Editing a nanobody against a recombinase domain

The target was a resolvase/invertase-type recombinase catalytic domain-containing protein from Eubacteriales.

Target sequence: MDEQKRLRAWVYARIPGDYDGTMNSYKVCSMQALHDGCDIVGGSIDERGGWLLRPGYRDMMQQIKGGKVDRVYICRMRQISGKERHLYSFFKRLMQHGVQVTAMEYSLRDRVNMFRLARRVERYATRKRRQLPW

Starting nanobody, numbered sequentially along the chain: EVQLVESGGGLVQAGESLRLSCAASGSISKFFTVGWYRQPPGKQREGVAAIFNNGVEIYAESVKGRFAISKANAKNTVYLQMNSLRPEDTAVYYCKVVLNLESYWGQGTQVTVSS

Modelled complex:
Amino acid sequence: MDEQKRLRAWVYARIPGDYDGTMNSYKVCSMQALHDGCDIVGGSIDERGGWLLRPGYRDMMQQIKGGKVDRVYICRMRQISGKERHLYSFFKRLMQHGVQVTAMEYSLRDRVNMFRLARRVERYATRKRRQLPW
Amino acid sequence: EVQLVESGGGLVQAGESLRLSCAASGSISKFFTVGWYRQPPGKQREGVAAIFNNGVEIYAESVKGRFAISKANAKNTVYLQMNSLRPEDTAVYYCKVVLNLESYWGQGTQVTVSS
């Protein structure tokens, strides 16, 4: 009897200027989603730098808004963005839709930045009665 | 709608090989992903292998080096070659495809590996 709903996973990768690295990130994240028993329902990549003109990210957010995704797999948080402002917006969107994110790696720099960001995210989650995205 | 029919399961001895086939009713080249999952006795369904439309192939760590996924687009068929089978590979194996963010599953085929 399978009474548990299988989590629907989206895989996202982005390393501007490094297509082979982007595809390796996609593979690593897909392997982890498979290992975790997720139903990998979608995925996308972006190849360009900057915050704008990210069709892969836009597709991911559109499906999250549509209730089609339960968990996002990424290799490193900077593949979403290196800027705290953009990461907070990403986490807020995930929390608004009950979506979690799993990152494969955190650098020491990522961990320091995430410490400050985590407090903001935790305050939002408490105030809005949302599950944390991690 | 996409219909999937698995075949090739059965009872084998440890160390032997089996090849599973999954025939799809639609054009397999249009699927985002095609893959195989399995449900061991008393356990949750787990992923085994997948091929994505970007050419990436992935495998569960427990089957890497022993199993190989492939597809024949002209035959709309996905294959899973299972070599060096072990008793822990015993499970119902399911074919799965994704089209337009919808997952479609086969009915499953039983694979039993005796020691």

However plausible, all structures and binding effects described here were computed, not measured.

The first mutant modeled was L101F, and it appeared to impair binding to the target. L101, in the binder's CDR3 loop, had rested against target W10 and Q63, whereas the mutant could not be placed reliably. Phenylalanine is also hydrophobic, but its broad, rigid ring may have fitted this spot less readily than leucine. The starting design remained the incumbent, the best design so far.

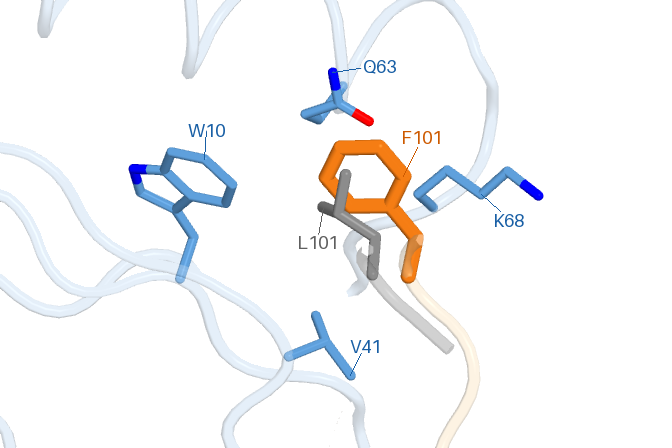
L101F is shown with the old side chain in gray, the new one in orange, and target W10, V41, Q63 and K68 in blue. Each close-up shows one of several predicted models, with close polar atoms joined by dashes; the text follows the consensus of the predictions, so the two can differ.

The CDR3 pair L99W/S103T made the nanobody bind worse in the prediction. Binder L99 had made no consistent contact, while S103 had formed a hydrogen bond with target D39. The mutant's position on the target was uncertain. A bulky tryptophan could have disturbed the loop, or threonine's extra methyl group could have misaligned the hydroxyl, but the effects could not be separated. Neither edit was kept.

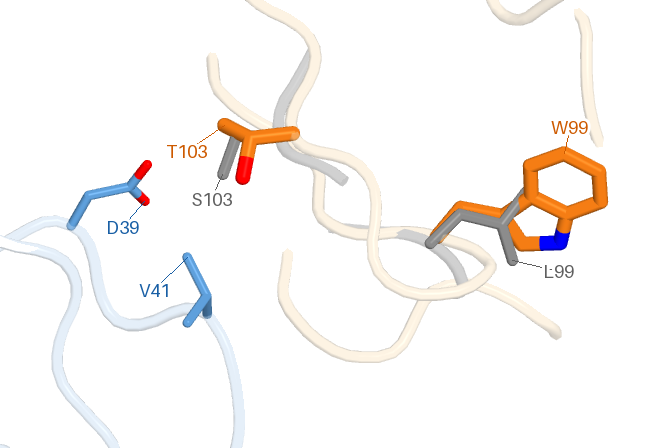
L99W/S103T is overlaid on the incumbent's pose, with target D39 and V41.

When E102D was set against the incumbent, its predicted binding was inferior. E102, in the binder's CDR3, had formed a salt bridge with target K68. Aspartate keeps the negative charge but is a methylene group shorter, so it may have reached the lysine less easily, although no dependable model of the complex was available to confirm this. Glutamate stayed.

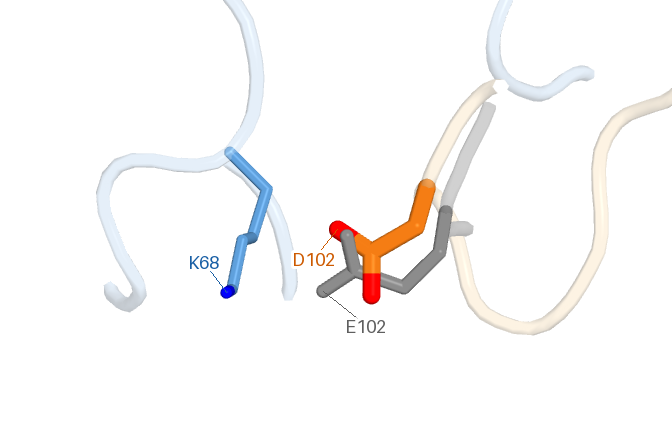
E102D is shown beside target K68.

The computed affinity of the N54W mutant seemed lower than the incumbent's. N54, in the binder's CDR2, had lain against M23 on a target helix, and with tryptophan no clear binding arrangement emerged. A nonpolar partner for methionine is chemically reasonable, so the size or shape of the indole ring was the likelier problem. The edit was dropped.

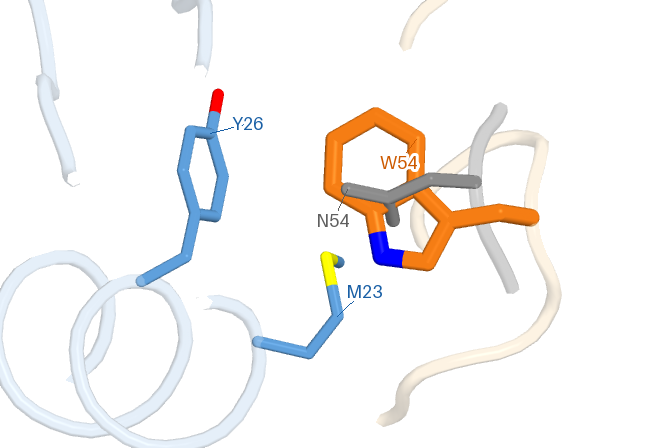
N54W is shown with target M23 and Y26.

Next came E57G, also in CDR2, and it appeared to weaken modeled binding. Binder E57 had only grazed target K27, so lost contact hardly explained why the mutant lacked a well-defined position. Glycine gives a backbone more freedom, and it may have loosened the segment that presented binder V56 and I58 to the target helix. The incumbent was unchanged.

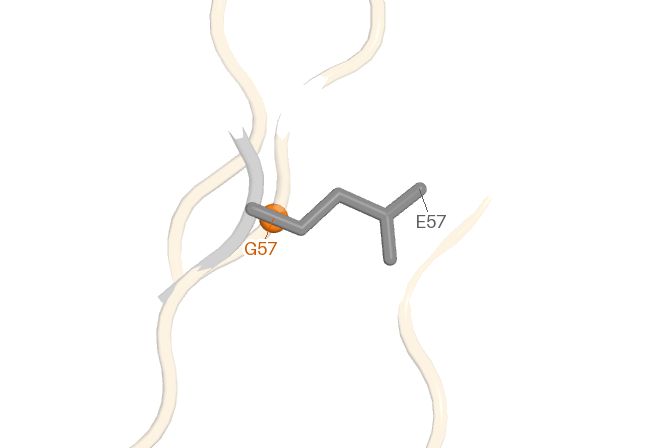
E57G is overlaid on the incumbent's pose, with no target residue near enough to draw.

In CDR1, T33V made the nanobody bind better, according to the prediction. Both threonine and valine only brushed target I40, so the contacts did not account for the gain. Valine has nearly the same shape, with a methyl group replacing the hydroxyl, and it perhaps suited the nonpolar surroundings or the binder's own packing. This mutant became the incumbent.

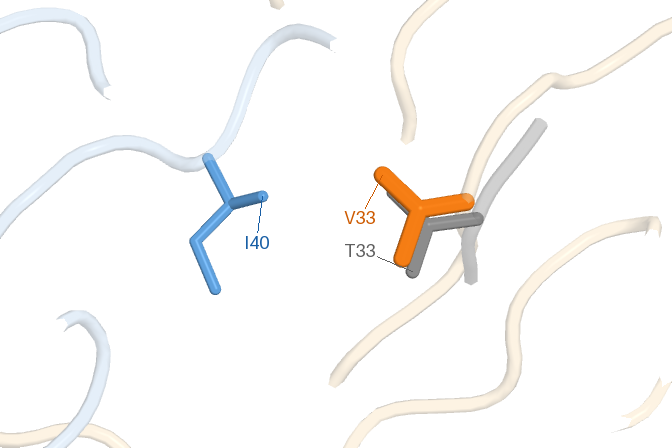
T33V is shown next to target I40.

L101G was compared with this new incumbent, and its predicted binding was far inferior. The binder's leucine had nestled against target W10, V41 and Q63, and without it the nanobody had no convincing placement. Glycine removes a hydrophobic side chain and makes the loop more flexible, and in this background the interface apparently could not compensate. Leucine was retained.

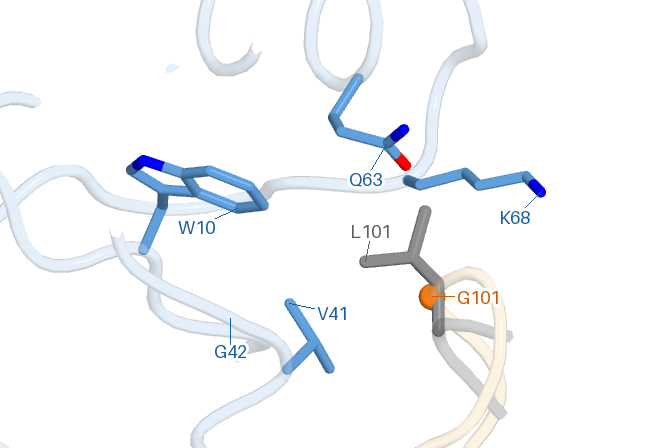
L101G is shown among target W10, V41, G42, Q63 and K68.

Tried again with V33 present, E102D seemed to give a much lower computed affinity than the incumbent's. Binder E102 had still been paired with target K68, and the shorter side chain again left the complex poorly defined. The repeat suggested that conserving charge was not enough here, and that reach or backbone preference also mattered. The edit was discarded.

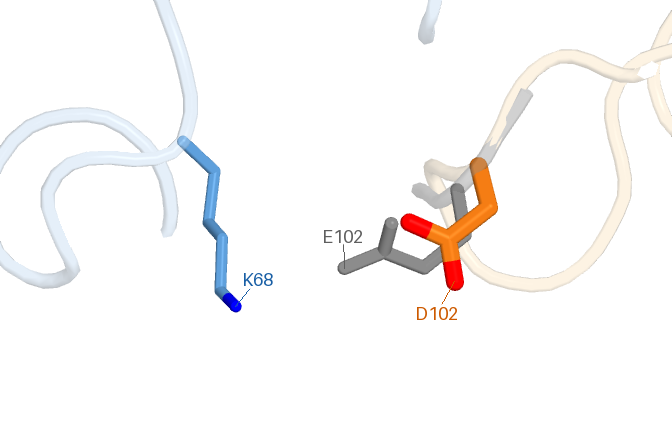
E102D is drawn with target K68.

The double mutant F32M/N54I was modeled next, and it appeared to enhance binding greatly. In CDR1, binder F32 had lain across target V41, G42 and G43, whereas the flexible M32 met W10 and G42. In CDR2, N54 had only skimmed target M23 and Y26 in the incumbent, whereas I54 packed against both, plausibly because a branched hydrocarbon suits methionine and an aromatic ring better than a polar amide does. Elsewhere, the binder's framework residue Y37 lost its packing against target L34. This comparison alone could not divide the credit, and both edits were carried forward.

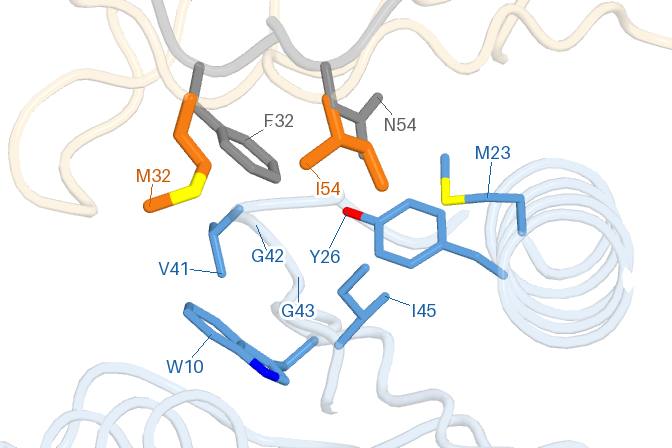
F32M/N54I is shown with target W10, M23, Y26, V41, G42, G43 and I45.

The reversion I54N was predicted to make the nanobody bind far worse. Close packing against target M23 and Y26 fell back to glancing contact. Because binder M32 stayed in place, this mutant isolated position 54 and showed that isoleucine mattered greatly in this background. Given the earlier tryptophan result, the patch seemed to favor a nonpolar side chain of moderate size. I54 was kept.

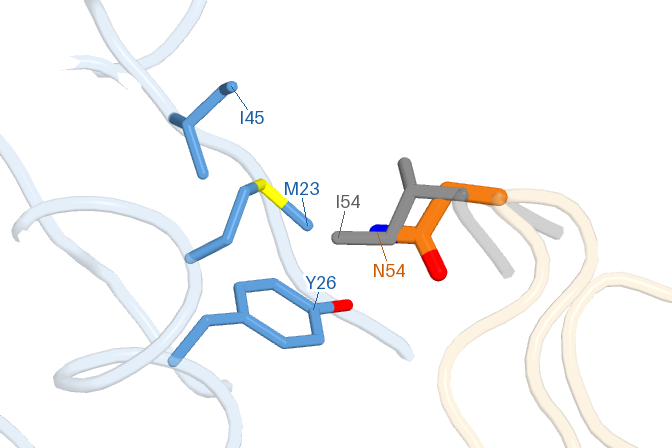
I54N is shown with target M23, Y26 and I45.

L101G was then set against the incumbent carrying M32, V33 and I54, and its predicted binding was superior. Binder L101 had pressed against target W10, Q63 and K68, while glycine made only faint contact with V41, Q63 and K68. New hydrogen bonds appeared elsewhere, between the binder's framework Q44 and target Q4, and through the backbone between binder N100 and target K68.

The same edit had been strongly unfavorable before F32M/N54I arrived. One inference is that, with binder M32 covering target W10 and I54 holding the helix, the leucine had become dispensable, and a more flexible CDR3 could settle differently. An edit's effect thus depended on its background. This mutant became the incumbent.

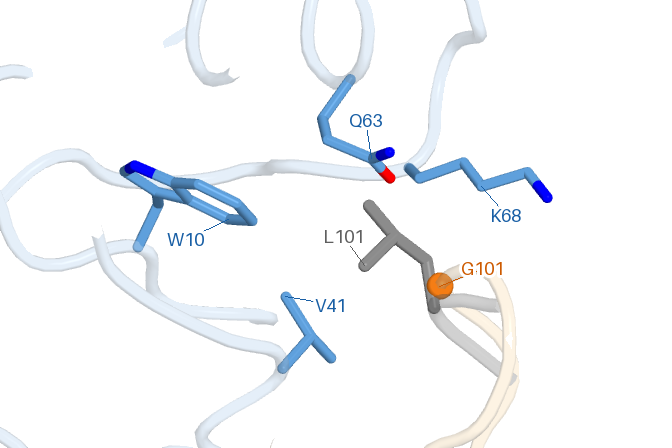
L101G is shown with target W10, V41, Q63 and K68.

The expected affinity of V56L/V98M was much lower than the incumbent's. Binder V56, in CDR2, had sat against target Y26 and K27, and V98, in CDR3, against target V41. Both replacements were hydrophobic but longer, and the mutant could not be positioned with any certainty. Crowding at either site was possible, though neither edit was tested alone. Both valines stayed.

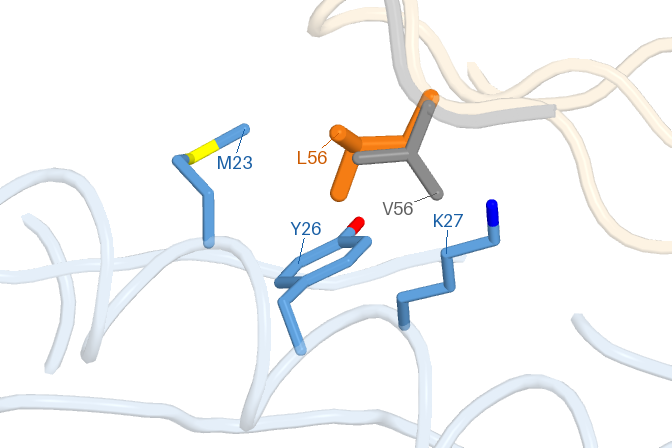
V56L is overlaid on the incumbent's pose, with target M23, Y26 and K27.

Modeling E57I appeared to leave binding about the same. Like the glutamate before it, this CDR2 isoleucine scarcely reached target K27. The negative charge therefore seemed to contribute little, which fitted the idea that the earlier glycine had acted through backbone flexibility. With no clear gain, the incumbent kept E57.

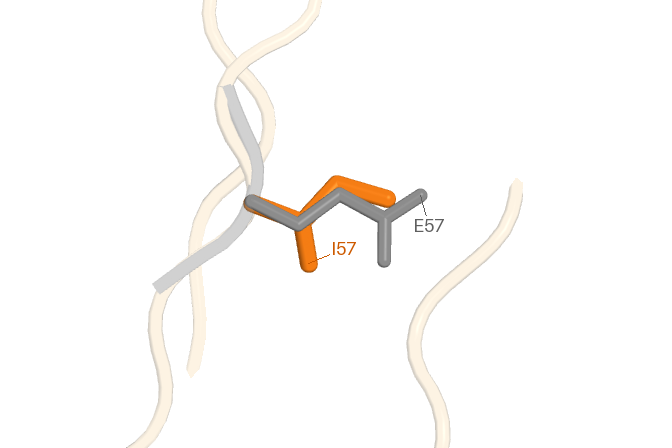
E57I is shown with no target residue close enough to draw.

Together, the CDR2 edits E57Q/I58Y made predicted binding far worse. Binder E57 had been marginal to the interface, but I58 had fitted against S30, M31 and L34 on the target helix. No trustworthy arrangement was found for the mutant. Since position 57 had tolerated isoleucine, the large tyrosine ring was the stronger suspect, although the pair could not establish that. Both edits were dropped.

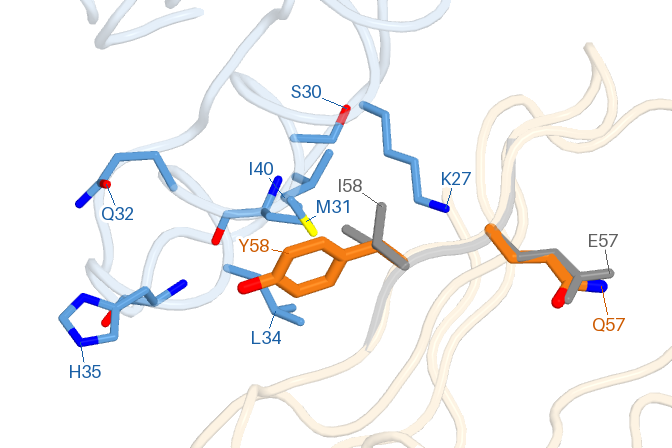
E57Q/I58Y is overlaid on the incumbent's pose, with target residues including K27, S30, M31 and L34.

Set against the incumbent, S103D was far inferior in computed binding. The serine in the binder's CDR3 had hydrogen-bonded to target D39, and the mutant had no reliable placement. Aspartate replaces a hydrogen-bond donor with a negative charge, so it probably both lost that bond and repelled the target's carboxylate. Serine was retained.

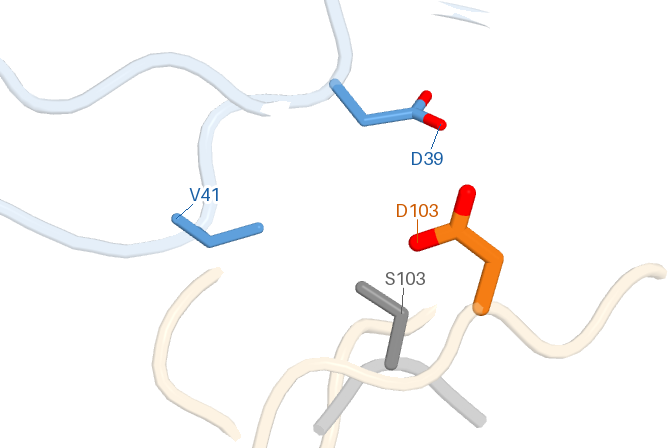
S103D is shown beside target D39 and V41.

For M32L/I58Y, modeled affinity seemed much lower than the incumbent's. Binder M32, in CDR1, had leaned on target W10, and I58 on target S30, M31 and L34, but the mutant's contacts could not be assigned. I58Y had now appeared in two strongly unfavorable pairs, adding to the suspicion that tyrosine crowded the helix. A cost from the branched leucine remained possible, and neither edit was adopted.

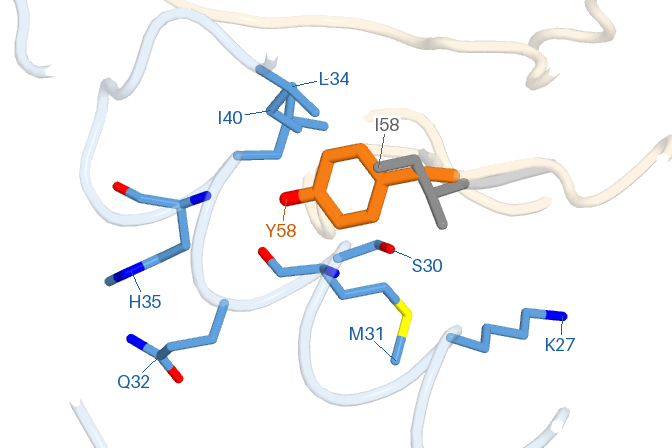
I58Y is overlaid on the incumbent's pose, with target residues including S30, M31, L34 and I40.

The CDR3 mutant G101T/S103D was modeled, and it appeared to impair binding severely. Binder G101 had lightly touched target V41, Q63 and K68, and S103 had bonded to target D39. The mutant's binding geometry was unresolved. S103D alone had already caused a large predicted loss, so little could be learned about threonine at 101. The incumbent stood.

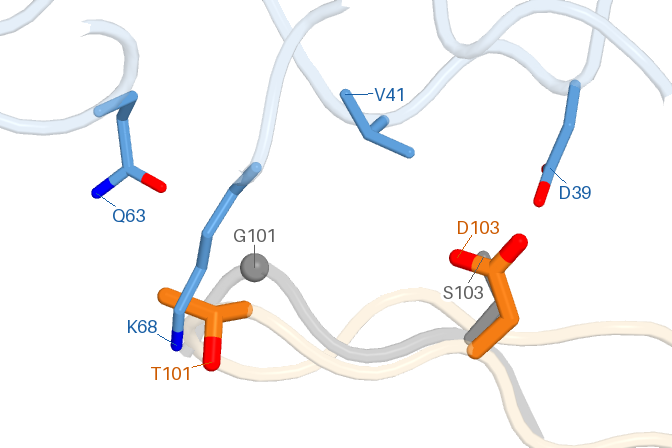
G101T/S103D is overlaid on the incumbent's pose, with target D39, V41, Q63 and K68.

The best design overall carried F32M/T33V/N54I/L101G. Its interface was modeled with confidence, and it was predicted to bind far better than the starting nanobody.

Final sequence: EVQLVESGGGLVQAGESLRLSCAASGSISKFMVVGWYRQPPGKQREGVAAIFNIGVEIYAESVKGRFAISKANAKNTVYLQMNSLRPEDTAVYYCKVVLNGESYWGQGTQVTVSS

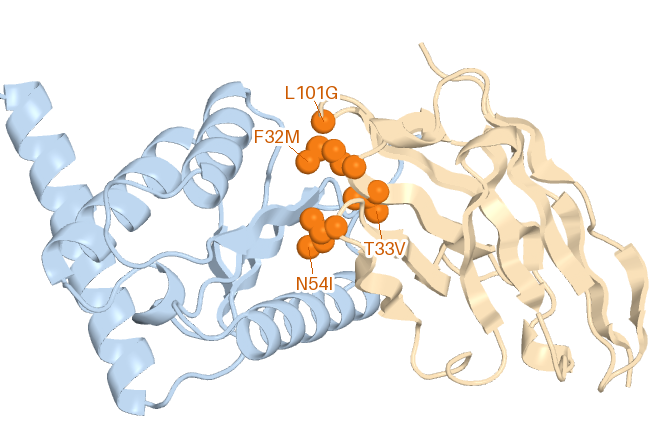
The whole final complex is shown with the target in pale blue, the binder in pale orange, and side chains that differ from the start as orange spheres.

The predictions favored a binder whose CDR2 covered the target's helical face from M23 to L34 with well-fitted nonpolar side chains: F52, I54, V56 and I58. The clearest evidence was for isoleucine at 54, against target M23 and Y26. Binder M32 on target W10 and V98 on target V41 extended this packing, and valine was preferred to threonine at 33. On the polar side, target D39 was met by a positive charge from binder K96 and a small hydrogen-bond donor, S103. Binder Y37, Q44, R45 and N100 added hydrogen bonds to target loops.

The predictions argued against an acid at binder position 103, tryptophan at 54, glycine at 57 and, in the backgrounds tried, phenylalanine at 101 or aspartate at 102. Larger side chains at 56, 58 and 98 were also suspect, though tested only in pairs. Glycine at 101 was favored only once M32 and I54 were present, suggesting that a hydrophobic contact with this target is best given up only when the rest of the interface can bear its loss.